# Substitutions in a minibinder against a Phd/YefM family antitoxin

Target, a type II toxin-antitoxin system Phd/YefM family antitoxin from Chloroflexota (possibly one domain): MTLTISRTDLARRTRDAIEHAQRGETVFIESYGAEQAAIVDARDYRLLRAVAVFQSRPLAPATDPTATPQGLSEQEVQRRVDAGGGDPQEAWDLVIAAYLDGDIRLGRAAVLLGLTRFDLLARFNRLGLPAQLGTLSLQEAAAEYDTLHGKWHEYQISLI

Starting minibinder, 64 residues: SLEERFLRFVERALDEAAANPDEPRVYEFRPDDDDDDEAIVIIVFLFGKPSSPSSLQAAVAALQ

Predicted starting complex, target first:
């Protein structure tokens, strides 16, 4: 659910805007009937950005779909953050890419980002992002999409 | 106070974005000065909105 308030009303409703954003409810600020800005939870923003970065990547080289997942360590995440000057977005980019690539499960991704599994799943759901890893693994298996264009999977895993 | 700092932050962000209207911009607000507390509120500027159902996602994608 979202809230839209005018720029003029923001001064009167500042606490309301903060509380909505902290609940994960985007607040749009409008002027003259057009939206000028969105106020959003920072972690929801980092998730949105990490997914957008992942989707903009060149297609990965063909990989063995039976390969053992590679995992991701806390040290690797910390090294990436350090290399990026301490920007927390670097951790989100690395961890979410590993999750979407199938290298780690959702619970491991949540731990690496300092969240519960439930919290991370809730963020995927309210932002309309794919929460299930099977889509990427299935797309890497060359034959799977003839059978997986089937109707019962389409609306749960078709968002990549 | 937190509300006063947040309001000044938003108004400054809107003014800076108006000076550079061709692209979405992102600003991060930290409720506590030096505490790594949870909620950092991010402002993303959207252009040409009225009929876009996913204007936030589109604005974030444009930053890539």
């Amino acid at each position: 659910m979202t809230l839209t308030i005018s720029r003029t009303d923001l001064a009167r409703r500042t606490r309301d805007a903060i509380e909505h954003a902290q609940r994960g409810e985007t607040v749009f600020i409008e002027s003259y009937g057009a939206e000028q800005a969105a106020i959003v939870d920072a972690r929801d923003y980092r998730l949105l950005r990490a997914v957008a970065v992942f989707q903009s990547r060149p297609l990965a080289p063909a990989t063995d779909p039976t390969a053992t997942p590679q995992g991701l360590s806390e040290q690797e995440v910390q090294r990436r953050v350090d290399a990026g000057g301490g920007d927390p977005q670097e951790a989100w980019d690395l961890v979410i890419a590993a999750y979407l690539d199938g290298d780690i499960r959702l619970g491991r991704a949540a731990v690496l980002l300092g969240l519960t599994r439930f919290d991370l799943l809730a963020r995927f759901n309210r932002l309309g992002l794919p929460a299930q890893l099977g889509t990427l693994s299935l797309q890497e298996a060359a034959a799977e999409y003839d059978t997986l264009h089937g109707k019962w999977h389409e609306y749960q895993i078709s968002l990549i | 106070s937190l509300e006063e700092r947040f309001l000044r932050f938003v108004e400054r962000a809107l003014d800076e974005a108006a000076a550079n209207p061709d692209e979405p911009r992102v600003y991060e607000f930290r409720p506590d000065d030096d505490d790594d507390d949870e909620a950092i509120v991010i402002i993303v500027f959207l252009f040409g909105k009225p009929s876009s159902p996913s204007s936030l996602q589109a604005a974030v994608a444009a930053l890539q």

The site centred on the target strand Glu35–Asp41, which paired with the binder's second strand. The binder's first helix lay against target Leu10, Thr14, Arg15 and Ile18, and its second helix against target Tyr45, Leu48 and Arg49. All structures and binding effects described here were computed, not measured. Each mutant was made from, and compared with, the baseline, meaning the best design up to that point.

## 1. Phe6→Val + Phe45→Met + Lys49→Glu

This mutant left predicted binding about unchanged and was not kept. In the first helix, the smaller Val6 retained target Thr14 and Ile18 but no longer reached Ile39. Binder Met45 kept target Ala37 but lost Gln36, which the new loop glutamate only grazed.

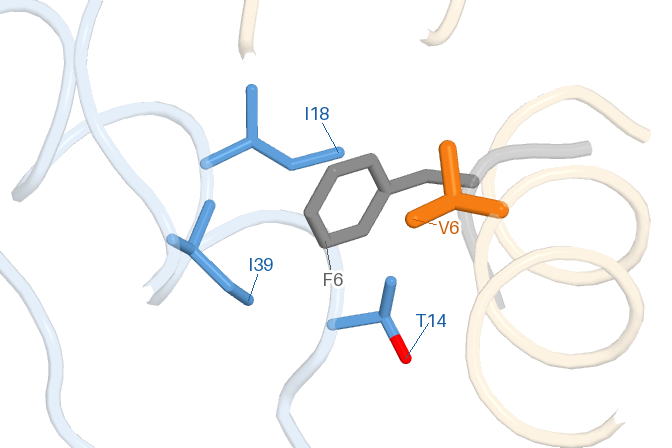
Phe6→Val near target Thr14, Ile18 and Ile39, with the old side chain gray, the new one orange and target residues blue. Dashes in these pictures mark polar contacts in a single prediction; some don't hold up in repeat predictions, and the text doesn't count them.

## 2. Phe6→Ser + Leu7→Phe + Ile40→Thr

These substitutions were predicted to impair binding. Binder Ser6 scarcely reached target Thr14 and Ile18, Phe7 traded target Leu10 for Thr14, and the binder shifted. In the second strand, Thr40 added a hydrogen bond to target Gln22, apparently too little to offset the lost hydrophobic packing.

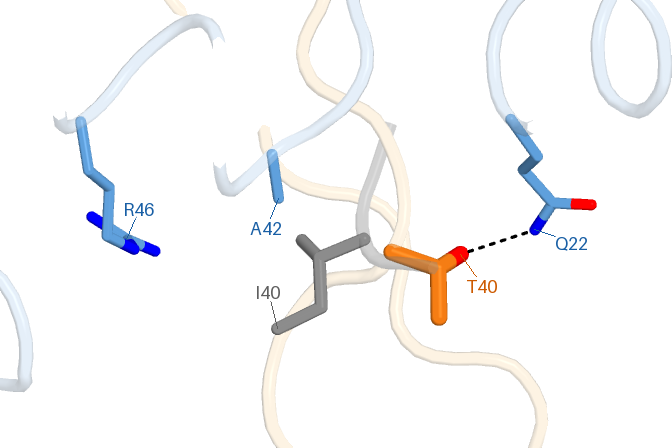
Ile40→Thr with target Gln22, Ala42 and Arg46.

## 3. Gln57→Arg

This second-helix substitution was predicted to boost binding and entered the baseline. Gln57 had rested against target Leu48. Arg57 kept that contact, reached target Gly128 and hydrogen-bonded to the backbone of target Leu127, probably helped by its greater length. The binder also moved, bringing its Ser51 against target Phe28 and Glu35.

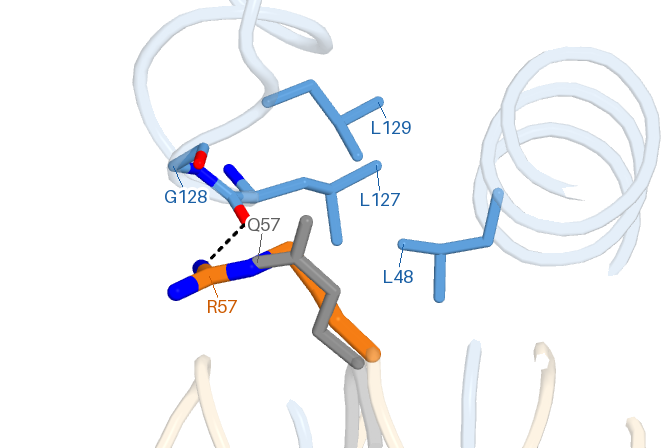
Gln57→Arg with target Leu48, Leu127, Gly128 and Leu129.

## 4. Arg57→Asn + Ala61→Gln + Leu63→Ala

The mutant was inferior by the score. None of the new second-helix residues held a steady contact: Asn57 lost target Leu48, Leu127 and Gly128, and Ala63 lost target Tyr45. The shortened side chains probably could not span the gap.

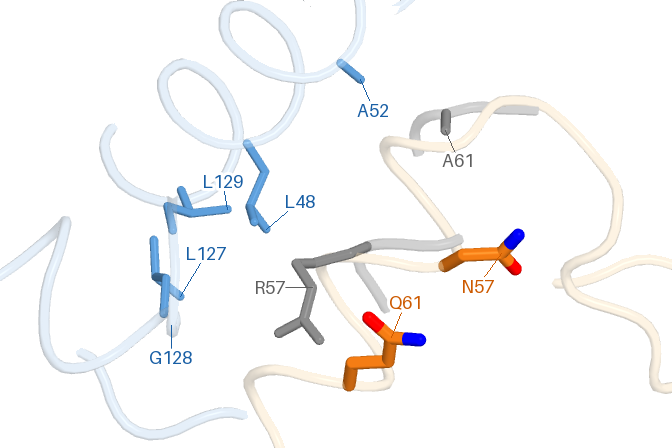
Arg57→Asn + Ala61→Gln with target Leu48, Ala52 and Leu127.

## 5. Phe6→Leu + Leu56→Arg + Leu63→Phe

This combination was predicted to diminish binding. In a shifted pose, binder Leu6 lost target Ile39, Arg56 lost target Val40 and Leu48, and Phe63 lost target Tyr45. A charge plausibly suited the nonpolar surroundings of Leu56 poorly, though that substitution was not tested alone.

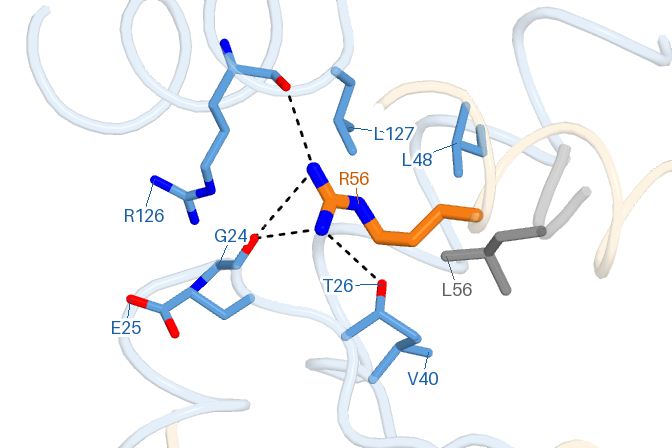
Leu56→Arg with target Val40, Leu48, Arg126 and Leu127.

## 6. Phe6→Trp

Tryptophan was predicted to impair binding. It touched target Thr14, Ile18 and Ile39 as phenylalanine had, but binder Glu3, Leu7 and Leu56 lost their packing against target Arg15, Leu10 and Val40, respectively. The larger ring may have disturbed the surrounding fit.

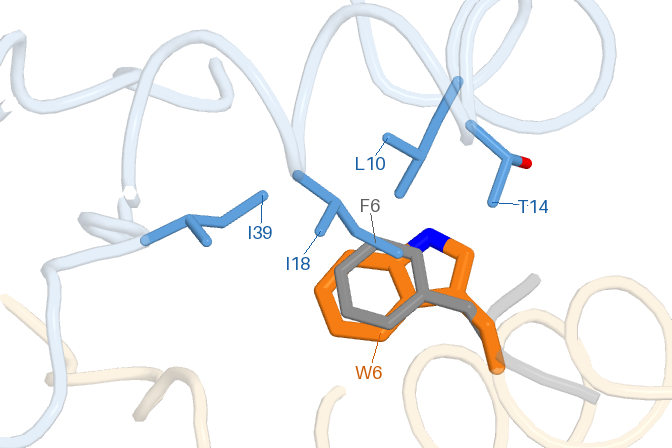
Phe6→Trp with target Leu10, Thr14, Ile18 and Ile39.

## 7. Phe6→Arg + Ile43→Val + Val44→Phe

By the score, this mutant was inferior. Binder Arg6 hydrogen-bonded to target Gln22 but gave up Thr14 and Ile39. Binder Val43 took over Val44's backbone bond to target Ala38 and its contact with target Tyr45, while Phe44 moved to target Ala37. The paired strands appeared to have slipped out of register.

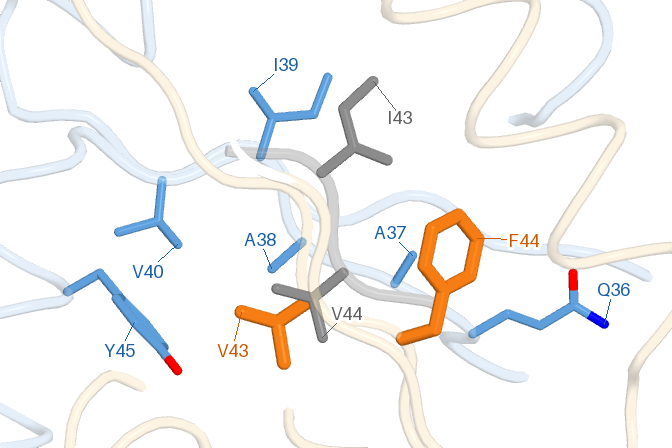
Ile43→Val + Val44→Phe with target Gln36–Val40 and Tyr45.

## 8. Phe45→His + Ser51→Ile + Val60→Asp

Together, these were predicted to diminish binding. Binder Val60 had nestled against target Tyr45, Leu48 and Arg49, whereas Asp60 made only a salt bridge to that arginine, probably a poor exchange. The binder moved, its Ile51 left target Phe28 and Glu35 for Ala38, and its His45 merely brushed the target strand.

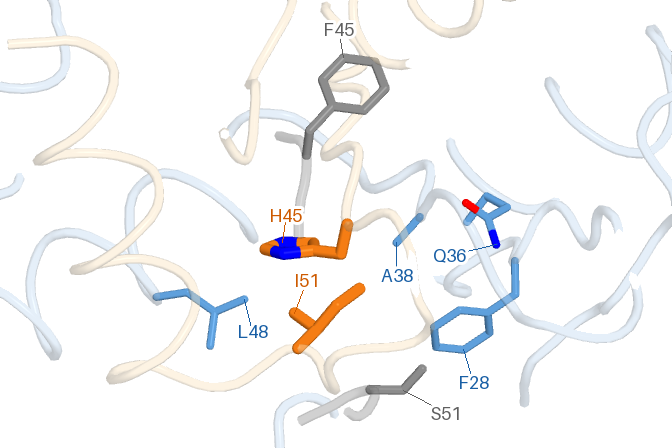
Phe45→His + Ser51→Ile with target Phe28, Gln36 and Ala38, the old binder overlaid on the new pose.

## 9. Glu3→Asp

The shorter acid made little difference to predicted binding and was not carried forward. In the first helix, Asp3 lost target Thr14 but stayed against target Arg15 and formed a salt bridge with it. Either acid seemed to suit this positive neighbour.

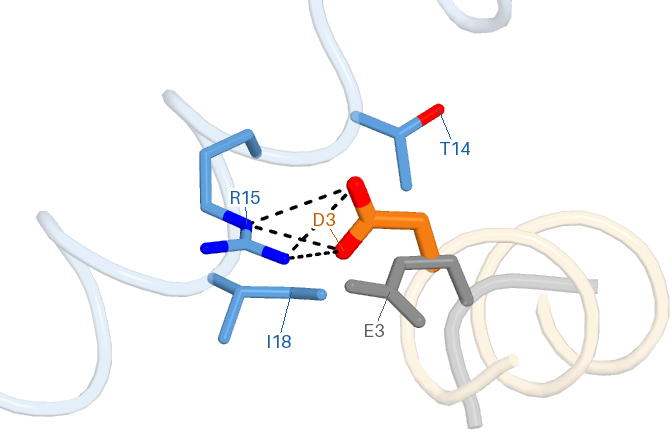
Glu3→Asp with target Thr14, Arg15 and Ile18.

## 10. Phe45→Ala

This mutant was superior by the score and became the baseline. In the second strand, Phe45 had lain against target Ala37, which Ala45 hardly touched, while binder Ile43 gained packing against target Ile39. Removing the ring may have let the strands settle together, although the contacts explained the gain only partly.

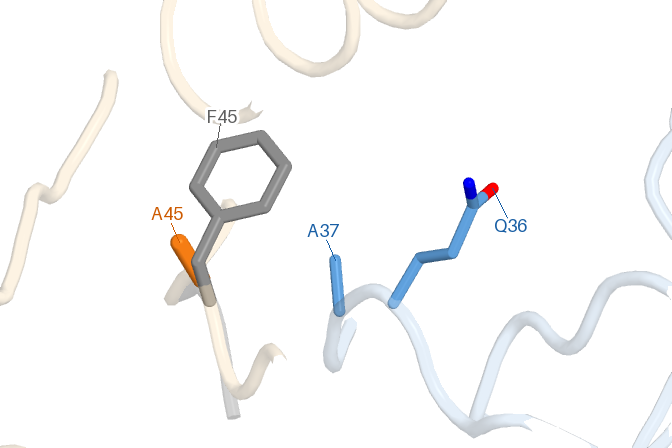
Phe45→Ala with target Gln36 and Ala37.

## 11. Gly48→Ala

This loop substitution was predicted to impair binding. Gly48 had only skimmed target Glu35, and Ala48 made no lasting contact. Elsewhere, binder Ile43 lost target Ile39 and binder Ser51 lost target Phe28. Glycine allows backbone angles unfavorable to other residues, so the loop's shape may have depended on it.

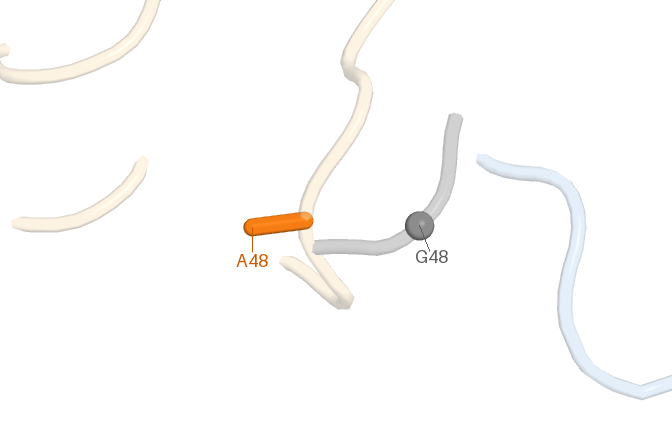
Gly48→Ala, with no target residue near enough to be drawn.

## 12. Val60→Glu

Glutamate was predicted to diminish binding greatly. It kept valine's contacts with target Tyr45, Leu48 and Arg49 and added a salt bridge to the arginine, but binder Ile43, Ser51 and Gln64 lost packing. As with aspartate earlier, the ion pair probably could not repay the cost of placing a charge on a largely nonpolar patch.

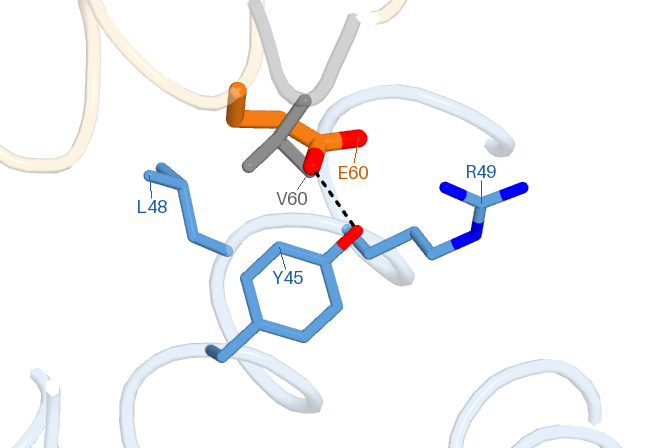
Val60→Glu with target Tyr45, Leu48 and Arg49.

## 13. Arg57→Lys

The mutant was about level by the score, so arginine stayed. Lys57 still lay against target Leu48 and hydrogen-bonded to the backbone of target Gly128 instead of Leu127. Either long, positive side chain seemed able to fill this role.

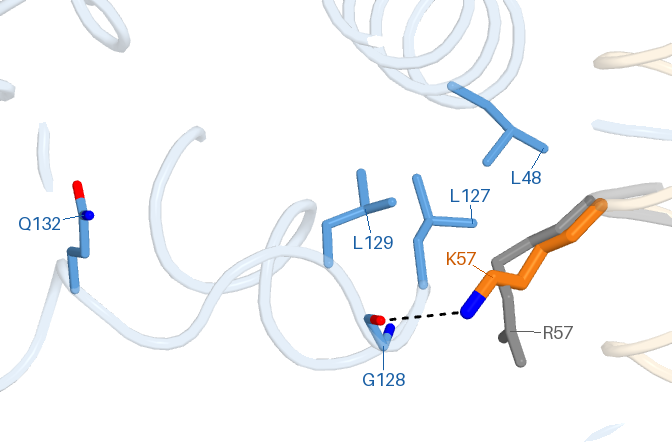
Arg57→Lys with target Leu48, Leu127 and Gly128.

## 14. Pro50→Ile + Ser51→Lys + Pro53→Leu

These substitutions were predicted to improve binding, and all joined the baseline. Both prolines had made only glancing contact. In the loop, Ile50 now covered target Phe28, Gln36, Ala37 and Ala38, while Lys51 touched target Glu35 without serine's hydrogen bond. In the second helix, Leu53 met target Thr2. The added hydrophobic packing plausibly outweighed contacts lost by binder Leu46 and Leu63, but no single substitution could be credited.

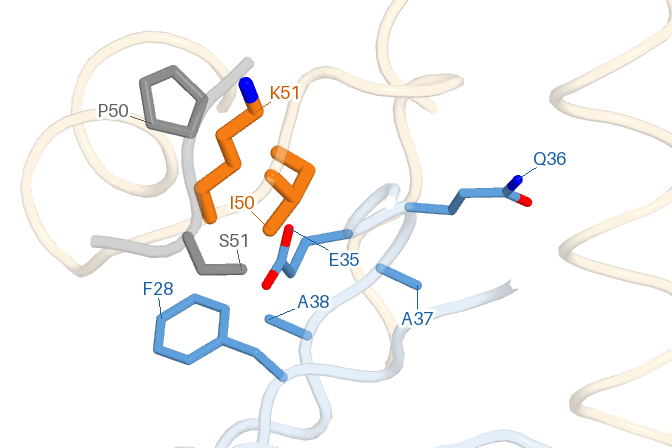
Pro50→Ile + Ser51→Lys with target Phe28 and Glu35–Ala38, the old binder overlaid on the new pose.

## 15. Leu7→Pro + Asp36→Pro + Ala39→Ser

The score rated this mutant inferior. Binder Pro7 lost target Leu10 and, lacking a backbone NH, may have strained the first helix. Binder Ser39 took over Ile40's backbone bond to target Ala42. Loop position 36 had no steady target contact before or after.

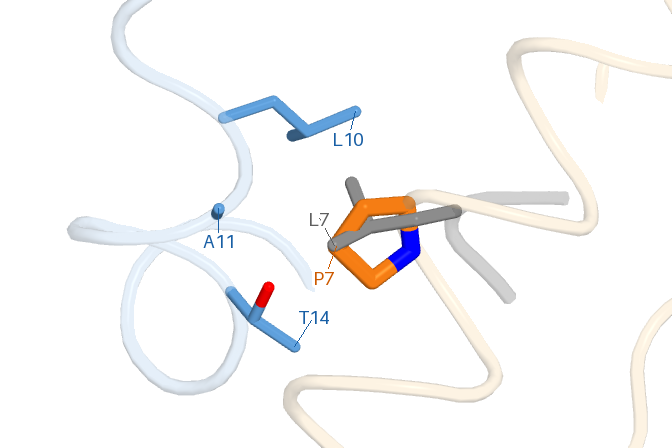
Leu7→Pro with target Leu10, Ala11 and Thr14.

## 16. Ala19→Lys + Pro24→Thr + Ile43→Val

This set was predicted to impair binding. Binder positions 19 and 24 stayed out of the interface, while Val43 left target Ile39 for Tyr45 and a backbone bond to target Ala38. Altered strand pairing, as in mutant 7, was a possible cause, as was an effect on the binder's own fold.

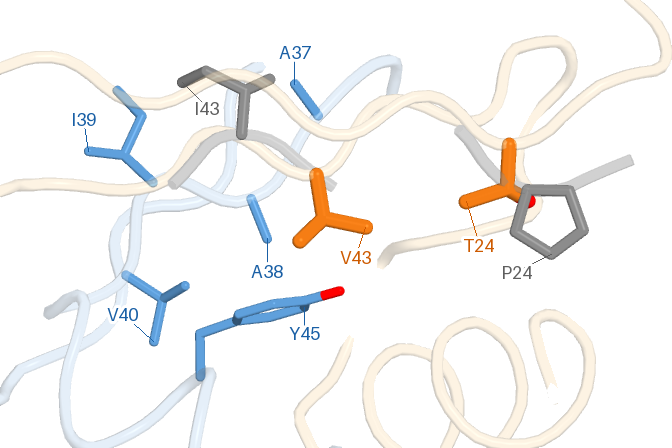
Pro24→Thr + Ile43→Val with target Ala38, Ile39 and Tyr45.

## 17. Phe6→Gln + Ala39→Ser + Val44→Ile

The mutant was far inferior by the score. Binder Ile44 preserved valine's contacts, and Ser39 made no steady ones. Polar Gln6 retained only target Ile18, while binder Glu3 lost target Thr14 and binder Leu7 lost target Leu10 and Ala11. These losses suggested a loosened first helix.

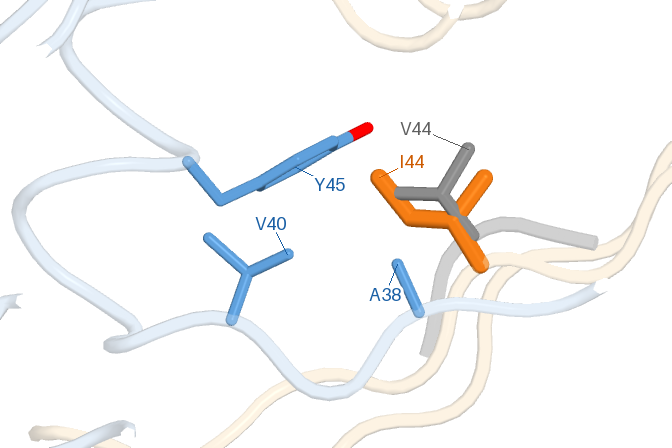
Val44→Ile with target Ala38, Val40 and Tyr45.

## 18. Asp36→Pro

On its own, this loop substitution was predicted to impair binding severely. Asp36 had held no steady contact, whereas the Pro36 backbone hydrogen-bonded to target Arg46. However, binder Val41 lost target Ile39 and Val40, and binder Ile43 also lost target Ile39. A stiffer loop may have misaligned the strand that followed.

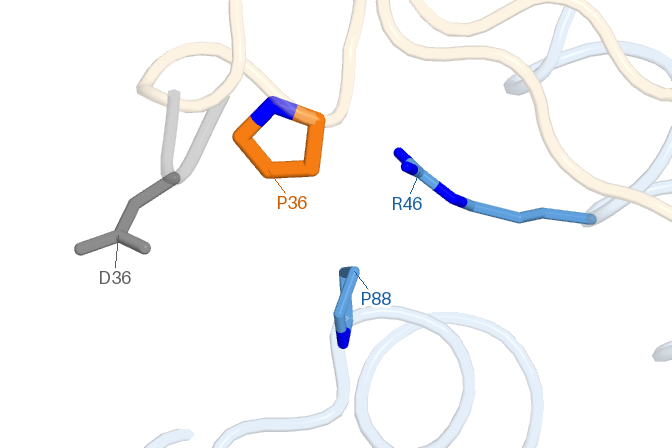
Asp36→Pro with target Arg46 and Pro88, the old binder overlaid on the new pose.

## 19. Phe6→Gln + Ile42→Val + Ile43→Val

These substitutions were predicted to diminish binding. Binder Val42 kept isoleucine's contacts, but Val43 only grazed target Ile39, and Gln6 again held just target Ile18. Thinner hydrophobic cover around target Ile39 probably contributed.

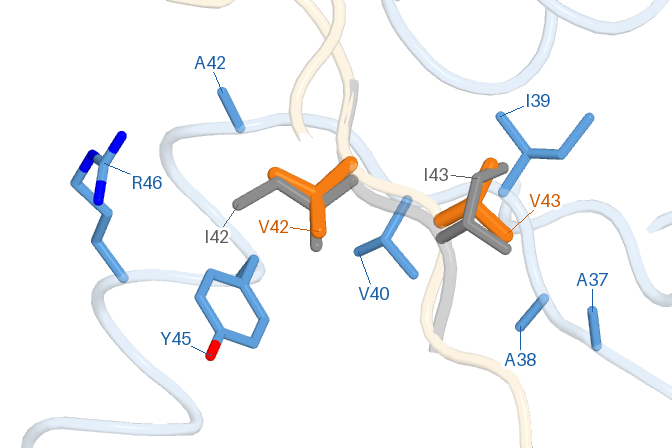
Ile42→Val + Ile43→Val with target Ile39, Val40, Ala42 and Tyr45.

## The best design and what the predictions favor

Mutant 14 was the best overall and was far superior to the starting design by the score. It carried Phe45→Ala + Pro50→Ile + Ser51→Lys + Pro53→Leu + Gln57→Arg, and its interface was predicted with confidence.

Final sequence: SLEERFLRFVERALDEAAANPDEPRVYEFRPDDDDDDEAIVIIVALFGKIKSLSSLRAAVAALQ

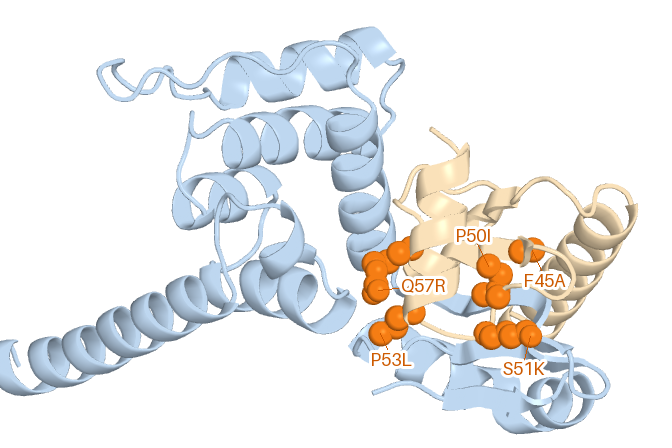
The final complex, with the target pale blue, the binder pale orange and side chains that differ from the start as orange spheres.

The predictions favored a binder strand paired in register with the target's through the backbones of Ile40, Ile42, Val44 and Leu46. Branched hydrophobic residues at binder positions 41 and 43 covered target Ile39, and alanine was preferred to phenylalanine at 45. In the first helix, they favored nonpolar Phe6 and Leu7 against target Leu10, Thr14 and Ile18, with either acid at position 3 facing target Arg15. Among the mutants that replaced Phe6, only the one with valine held level.

In the second helix, they favored nonpolar Leu56 and Val60 around target Leu48, and arginine or lysine at 57 to reach the target backbone at Leu127 or Gly128. Hydrophobic Ile50 and Leu53, facing target Phe28 and Thr2, were favored as a group with Lys51.

The predictions argued against an acid at binder position 60, even with a salt bridge, and against tryptophan at 6, proline at 36 and alanine at 48. The last two suggested that loops with little target contact still helped to position the interface.